User: The target is a FeoA domain-containing protein from Lachnospiraceae: MTLTEGKIGCVYQVERLQVKETVTRRLEALGVNEQTKITILNNKRNGSTIIRVRGTRLALGRLITDGIFIKEVQG
The starting antibody Fv is: VH: EVKLVESGGGLVKLGGSLKLSCAASGFTFSDYGMSWVRQTPEKRLELVAAIAGDGSYSYYPDTVKGLFTISRDNAKNTLYLQMSRLKSEDTALYYCTRLDFRHEAAMAFAYWGQGTSVTVSS VL: DIVLTQSTSSLSASLGDRVTITCRASQDISNYLSWYQQRPDGTVKLLIYYASNLQSGVPSRFSGSGSGTDYSLTITNLEQEDIATYFCQQDYDGFPVTFGGGTKLEIK

The two are predicted to dock like this:
């Protein structure tokens, strides 16, 4: 499933990144890679998804969240 | 109101060490990445360290890697910068900043303290 | 490293003027550019992020524009409080981050 399909309050693990190479390098430079845990905090009206990763809040647009593939993590 | 207050700057000799502190208030400290940005006497701005909200990931440019250590104490809402083997080029005004990741994961140094001055004497 | 060039190091303008400060990157940075205001007392504020998004609490007379390698900060209806040095900053690769050399704005 993609990060876009994720539910608020749920914790997911990144399976793979399928976004532009520029965006991939940027996410990896911020510590987001395969096996990274992501918590979905909120969805904004403009289509942005607010996540927490490594205790840090990130705002991601739909084009990016559509290319982040995730799986559920046991709570 | 977000407030960041740096301390610990001063005069230090070449090769010396210094630890800077930044007291944070007005926001949930552990929810945000933090960084140190310095301004040289020539007025150039440089990122010298960044740290994730839970402290599990840190970044250093090559110029200070192995010499500076960024850390945080989330129970005390305090950010630190341990500086070692200081050189004359480390003379600068050191700002504590809150590091936000906004639209398209764009970095923003969203809030800045007033800075603490470090002078490395020969 | 990606070099940001602010070709004008100093500007003078009158109250009420419209000014434009430019920032050129040594390569395409795909709108990963922010603008900062440093007042004479050393206070630094974020103005614009991701090329054109206005930071909360910043007056609407500030705006950012540009793409690729060429970016601009525009200030309209210039006020006394706008006396400051303005810096651009890129984060195209996340890290490393670089800043422009600054543009000092003075009011006649």
């Amino acid at each position: 499933m993609t990060l876009t399909e994720g539910k608020i309050g749920c914790v997911y693990q990144v399976e793979r990144l399928q976004v532009k190479e520029t965006v991939t390098r940027r996410l990896e430079a911020l510590g987001v890679n395969e096996q990274t845990k992501i918590t979905i905090l909120n969805n904004k009206r403009n289509g942005s998804t607010i996540i927490r990763v490594r205790g840090t809040r990130l705002a991601l647009g739909r084009l990016i969240t559509d290319g982040i593939f995730i799986k559920e993590v046991q709570g | 109101e977000v407030k960041l207050v740096e301390s610990g700057g001063g005069l230090v000799k070449l090769g010396g060490s210094l630890k800077l502190s930044c007291a944070a208030s007005g926001f949930t400290f552990s929810d945000y990445g933090m960084s140190w940005v310095r301004q040289t006497p020539e007025k150039r701005l440089e990122l010298v360290a960044a740290i994730a909200g839970d402290g599990s990931y840190s970044y250093y440019p090559d110029t200070v890697k192995g010499l500076f250590t960024i850390s945080r104490d989330n129970a005390k809402n305090t950010l630190y910068l341990q500086m070692s083997r200081l050189k004359s080029e480390d003379t600068a005004l050191y700002y504590c900043t809150r590091l936000d990741f906004r639209h398209e994961a764009a970095m923003a140094f969203a809030y800045w303290g007033q800075g603490t001055s470090v002078t490395v004497s020969s | 490293d990606i070099v940001l060039t602010q070709s004008t190091s100093s500007l003078s303008a009158s109250l009420g003027d419209r000014v434009t400060i430019t920032c050129r990157a040594s390569q395409d940075i795909s709108n990963y550019l922010s603008w900062y205001q440093q007042r004479p007392d050393g206070t630094v504020k974020l103005l614009i992020y991701y090329a054109s998004n206005l930071q909360s609490g910043v007056p609407s007379r500030f705006s950012g524009s540009g793409s690729g390698t060429d970016y601009s900060l525009t200030i309209t209806n210039l006020e006394q409080e706008d006396i400051a040095t303005y810096f651009c900053q890129q984060d195209y690769d996340g890290f490393p981050v670089t800043f422009g050399g600054g543009t000092k704005l003075e009011i006649k």
Where do they meet?

Expert: The site spans helical residues T22, R25 to L30 and I64, strand residues R52, T56 to L58 and L60, and loop residues G31, R54 and G55. Antibody residues carry H: or L: and are numbered sequentially along each chain; target residues have no prefix. All structures and binding changes here are predictions, not measurements.

User: What about G to N at position H:33, G to T at H:53 and Y to W at L:32?

Expert: H:G33 grazes T56, H:G53 hydrogen-bonds through its backbone to R54 and T56, and L:Y32 lies against R26. Together the mutations are predicted to weaken binding. No reliable pose emerges; crowding is possible, but no single mutation can be blamed.

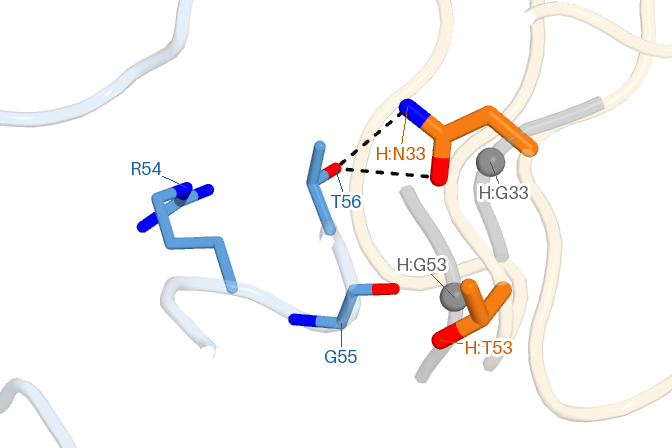
G to T at H:53 and G to N at H:33 near R54, G55 and T56, with old side chains gray, new ones orange and target residues blue. These views use one predicted model apiece and draw its polar contacts as dashes; only those that persist from model to model count as bonds in the text.

User: And G to F at H:33 with D to F at L:93?

Expert: H:G33 hardly reaches T56, while L:D93 forms a salt bridge with R25. The modelled interaction gets stronger, making this the best design so far, on which the next mutations build. H:F33 rests on T56 and L:F93 on R25. Added buried surface may outweigh the lost salt bridge and H:Y32's lost contact with R57.

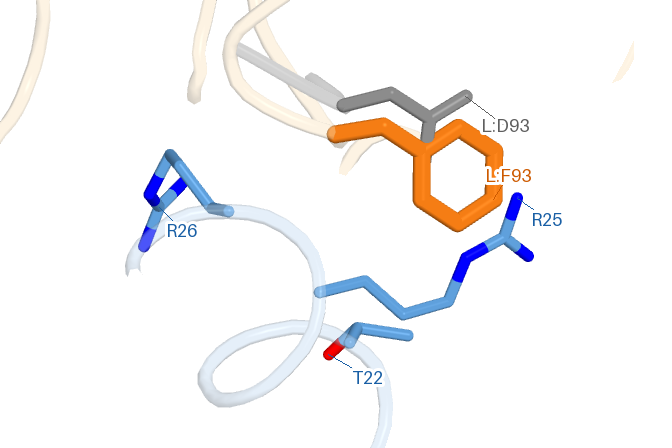
D to F at L:93 beside T22, R25 and R26.

User: What does G to W at L:94 do?

Expert: The glycine skims R26 and A29. Predicted binding weakens sharply. Tryptophan presses on R26, A29 and L30, but CDR-H2 loses hydrogen bonds to A29, R54 and T56, suggesting that its bulk shifts the fit.

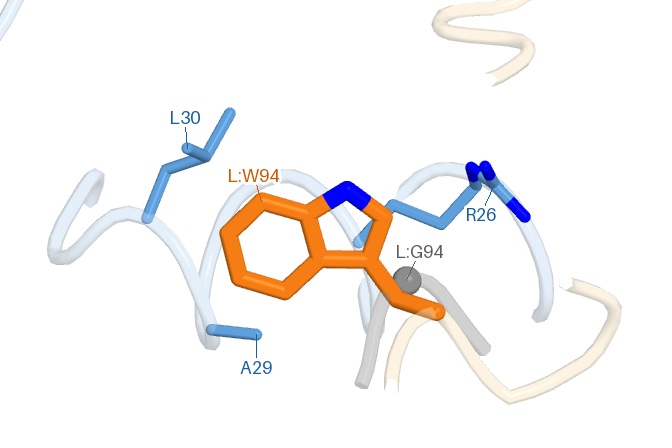
G to W at L:94 beside R26, A29 and L30.

User: How about F to Y at L:95?

Expert: L:F95 sits against A29 and L30. The modelled interaction gets much weaker. The pose is uncertain, but a hydroxyl may be costly to bury on this nonpolar patch.

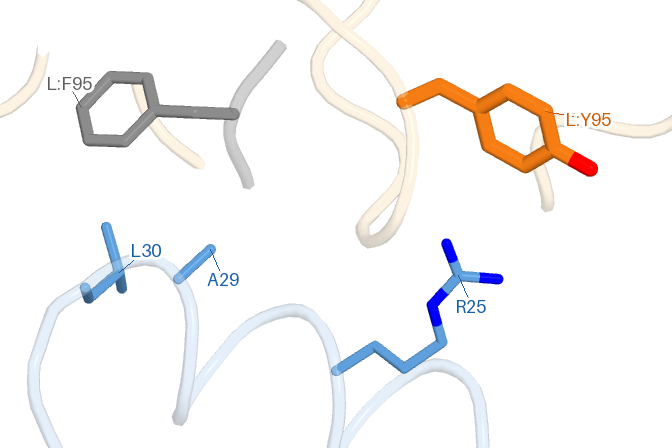
F to Y at L:95, laid onto the earlier pose, near R25, A29 and L30.

User: And M to Q at H:107?

Expert: The methionine only brushes L30. This mutation is predicted to strengthen binding and is kept. Glutamine makes no lasting target contact, but H:F33 now reaches L30, so the benefit may be indirect.

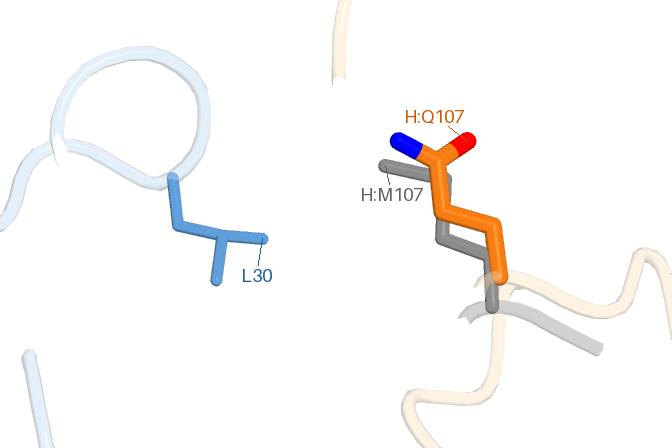
M to Q at H:107 near L30.

User: What happens with Y to D at L:92?

Expert: The tyrosine leans on T22. Binding is predicted to weaken greatly. There is no dependable pose, though a short, charged side chain would plausibly cover T22 poorly.

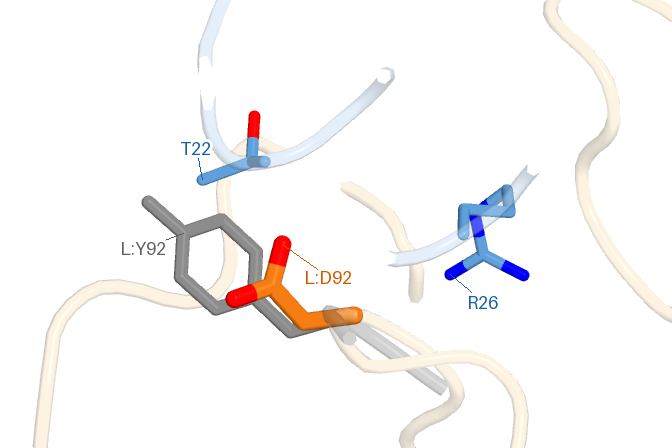
Y to D at L:92 near T22 and R26.

User: What about A to S at H:52 with A to Y at H:105?

Expert: H:A52 lightly touches R54 and T56, and H:A105 grazes R26, A59 and L60. The modelled interaction gets weaker. Serine adds no contact. Tyrosine reaches L60 and I64 and hydrogen-bonds to R26 through the backbone, but H:E104 loses I64, perhaps displaced by the ring.

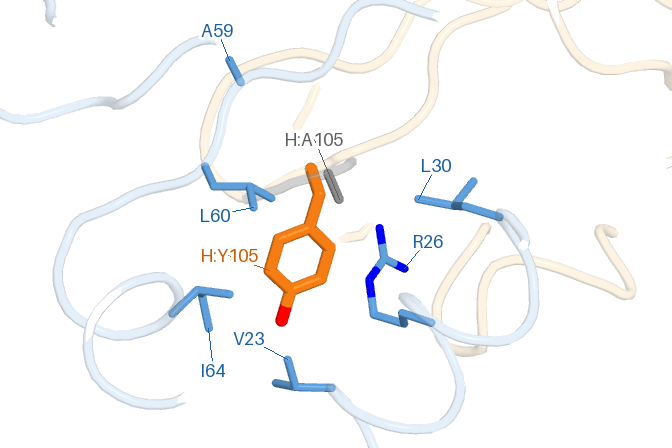
A to Y at H:105 among V23, R26, L30, A59, L60 and I64.

User: And Y to S at L:92?

Expert: Again the starting point is tyrosine against T22. Serine is predicted to weaken binding. It gains a backbone hydrogen bond with R26 but leaves T22, and H:F33 slips off L30. Side-chain size seems to matter here.

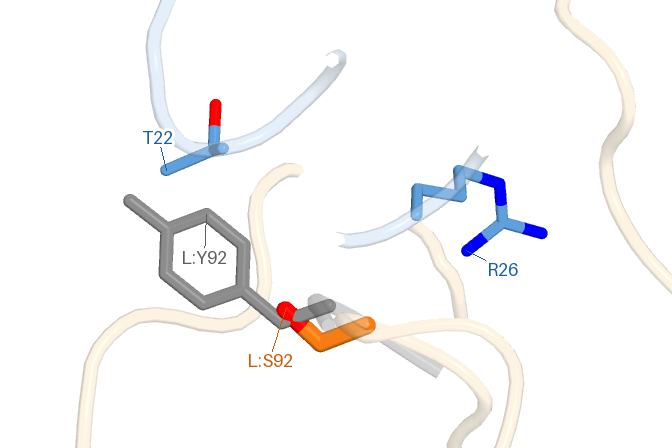
Y to S at L:92 near T22 and R26.

User: How about Y to F at H:32 with Y to D at L:32?

Expert: H:Y32 just reaches T56, while L:Y32 lies along R26. Predicted binding becomes much weaker. With no trustworthy pose, losing the ring against R26 is only a suspected cause.

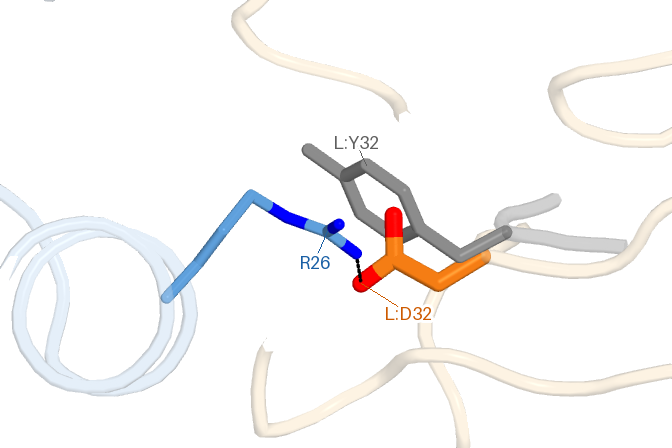
Y to D at L:32 beside R26.

User: What does Y to S at H:32 do alone?

Expert: That tyrosine has only its faint contact with T56. The modelled interaction weakens. Serine likewise skims G55 and T56, so the contacts don't explain the loss.

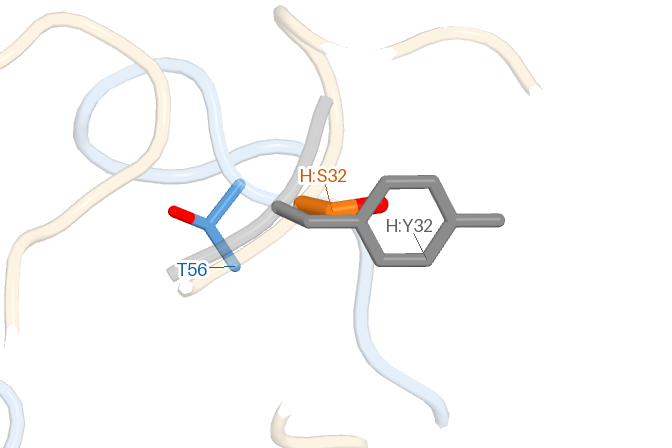
Y to S at H:32 near T56.

User: And E to D at H:104?

Expert: The glutamate rests on I64. Predicted binding strengthens, and this becomes the best design so far. Aspartate keeps I64 and hydrogen-bonds to the backbones of A59 and G61; H:F101 gains A29 and H:A105 settles against R26. The shorter side chain may seat CDR-H3 better, although H:D31 loses contacts with R57.

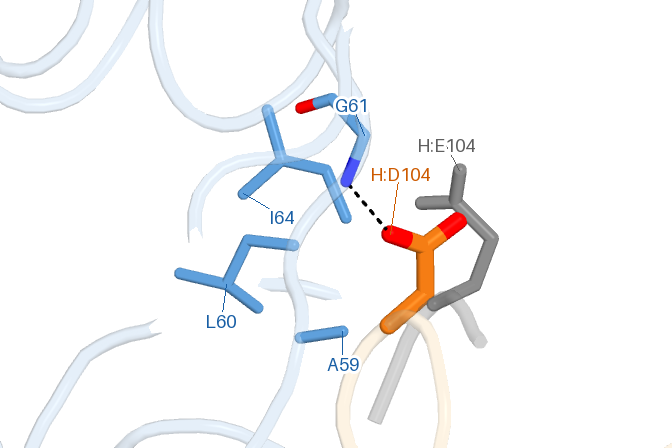
E to D at H:104 near A59, L60, G61 and I64.

User: What about A to P at H:105?

Expert: The alanine now lies against R26. The modelled interaction gets far weaker. Proline contacts L27 and L60 instead, while H:F101 loses A29 and H:A52 loses R54. Its rigid backbone may fit poorly with the present neighbours.

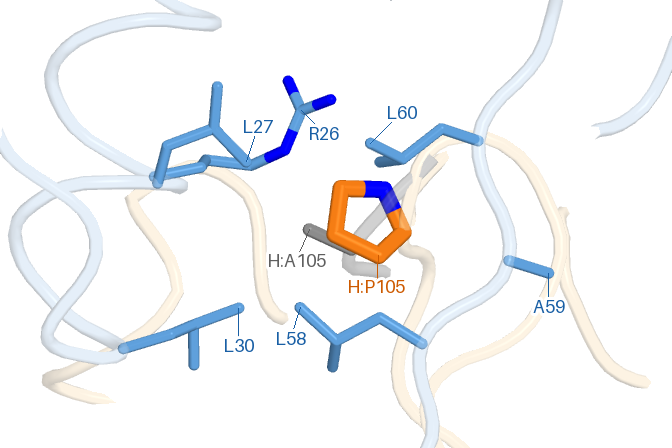
A to P at H:105 among R26, L27, L30, L58, A59 and L60.

User: And F to Y at L:93?

Expert: L:F93 covers T22 and R25. The mutation is predicted to weaken binding markedly. Tyrosine touches the same residues, and H:F101 loses L58, but these contacts hardly account for so large a change.

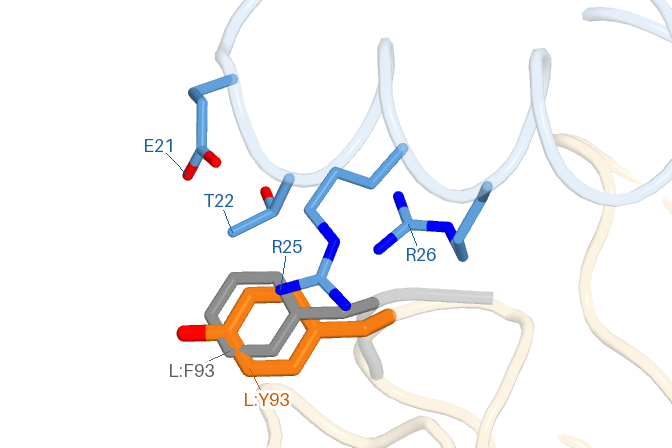
F to Y at L:93 near E21, T22, R25 and R26.

User: How about D to T at H:31, Y to H at H:32 and Y to L at L:92?

Expert: H:D31 forms a salt bridge with R52, H:Y32 brushes G55 and T56, and L:Y92 contacts T22 and, through its backbone, R26. Predicted binding is essentially unchanged, so the mutations are not kept. The salt bridge goes, while histidine and leucine preserve their predecessors' contacts. Leucine may be large enough to cover T22, though opposing effects could cancel.

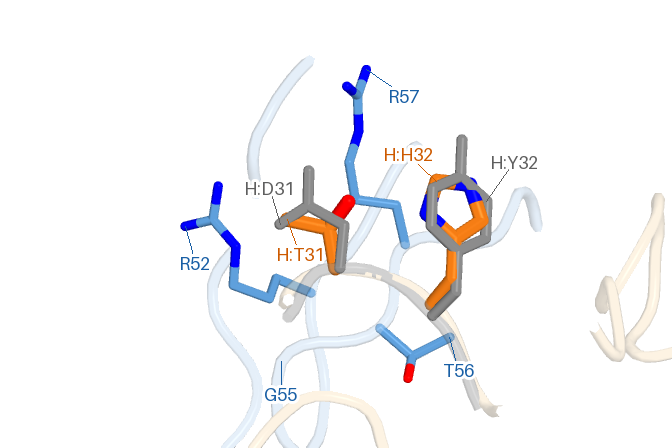
D to T at H:31 and Y to H at H:32 near R52, G55, T56 and R57.

User: What about A to V at H:52, Y to F at H:57 and R to Y at H:102?

Expert: H:A52 touches R54, and H:R102 grazes L58 and A59. H:Y57 hydrogen-bonds to the E28 backbone and lies across A29, L30, G31 and R54. The modelled interaction weakens substantially. Valine keeps R54 and H:Y102 skims A59, but H:F57 loses both E28 and R54. The missing hydroxyl is a plausible contributor, though it is not isolated.

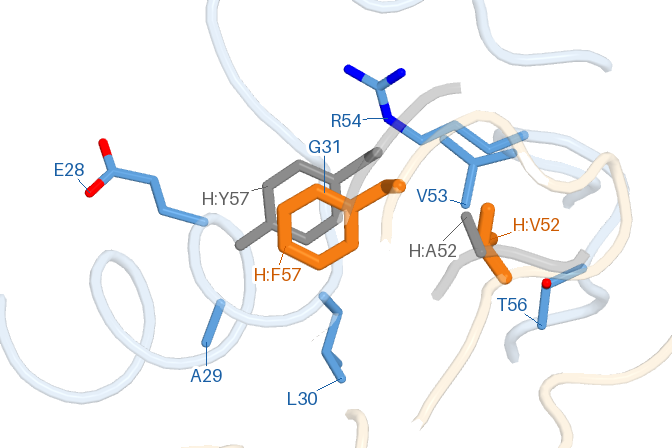
Y to F at H:57 and A to V at H:52 near E28 to G31, V53, R54 and T56.

User: And G to Q at H:53 with F to D at L:93?

Expert: H:G53 pairs backbone to backbone with R54, and L:F93 covers T22 and R25. Binding is predicted to be much weaker. No clear pose results. Glutamine may crowd the R54 loop, and aspartate gives up the ring against the helix; either could matter.

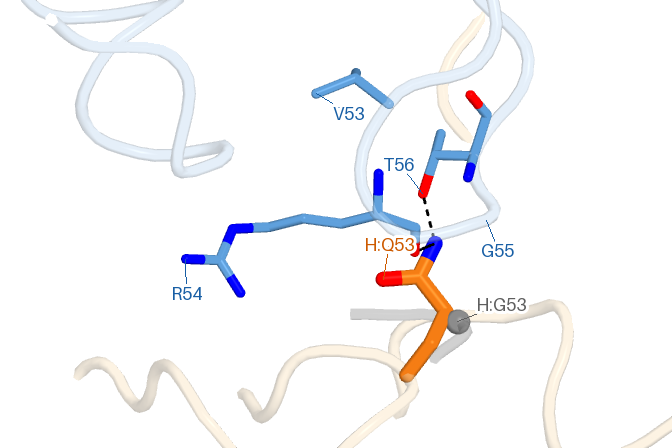
G to Q at H:53 beside V53, R54, G55 and T56.

User: What about F to Y at H:101, A to P at H:105 and D to P at L:91?

Expert: H:F101 contacts A29, L30 and L58, H:A105 rests on R26, and L:D91 only grazes R26. The modelled interaction gets stronger, and all three are kept. H:Y101 holds L30 and L58, H:P105 nestles against L27, L30 and L60, and L:P91 stays marginal. H:D31 also regains its R57 contacts. Since H:P105 alone is predicted to weaken binding, one or both companions probably help accommodate it.

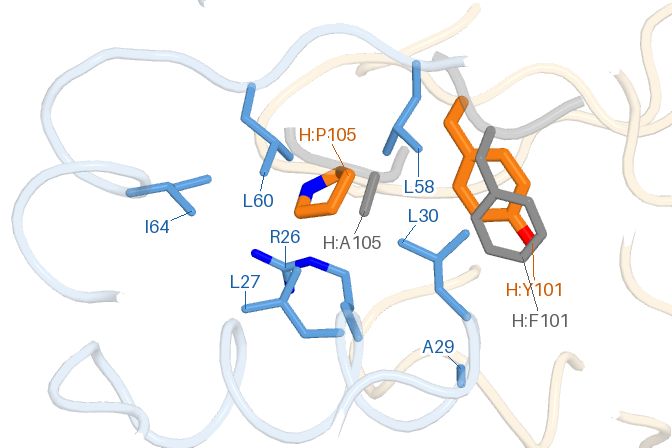
A to P at H:105 and F to Y at H:101 among R26, L27, A29, L30, L58, L60 and I64.

User: And Y to S at H:57?

Expert: The tyrosine bonds to the E28 backbone and spans A29 to G31 and R54. Predicted binding weakens steeply. Serine just skims G31 and R54, apparently too short to supply either the packing or the hydrogen bond.

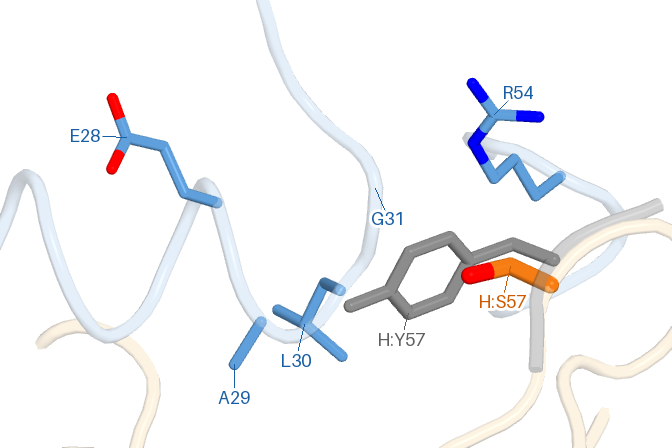
Y to S at H:57 near E28, A29, L30, G31 and R54.

User: Which design is best overall?

Expert: The one carrying H:F33, H:Y101, H:D104, H:P105, H:Q107, L:P91 and L:F93. It has a confidently modelled interface and is predicted to bind far more strongly than the start: VH: EVKLVESGGGLVKLGGSLKLSCAASGFTFSDYFMSWVRQTPEKRLELVAAIAGDGSYSYYPDTVKGLFTISRDNAKNTLYLQMSRLKSEDTALYYCTRLDYRHDPAQAFAYWGQGTSVTVSS VL: DIVLTQSTSSLSASLGDRVTITCRASQDISNYLSWYQQRPDGTVKLLIYYASNLQSGVPSRFSGSGSGTDYSLTITNLEQEDIATYFCQQPYFGFPVTFGGGTKLEIK

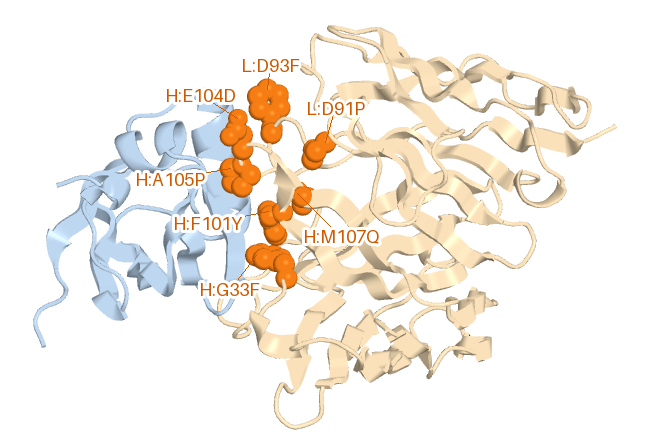
The final complex, with the target pale blue, the binder pale orange and side chains that differ from the start as orange spheres.

User: What does this target want from a binder?

Expert: The predictions favor nonpolar cover over L27, A29, L30, L58 and L60, supplied by H:F33, H:Y101, H:P105 and L:F95, with the proline favored only alongside its companion mutations. Along T22, R25 and R26, they favor rings at L:32 and L:93 and a large side chain at L:92. H:57 suits tyrosine, which offers both packing and a hydrogen bond to E28. H:104 suits the shorter aspartate, and H:107 glutamine. Glycine at H:53 appears suited to backbone pairing with R54, though it is never changed alone.

The predictions argue against tryptophan at L:94, added hydroxyls at L:93 or L:95, and serine at H:32, H:57 or L:92. Despite the site's many arginines, no design that adds an aspartate on the light chain improves predicted binding.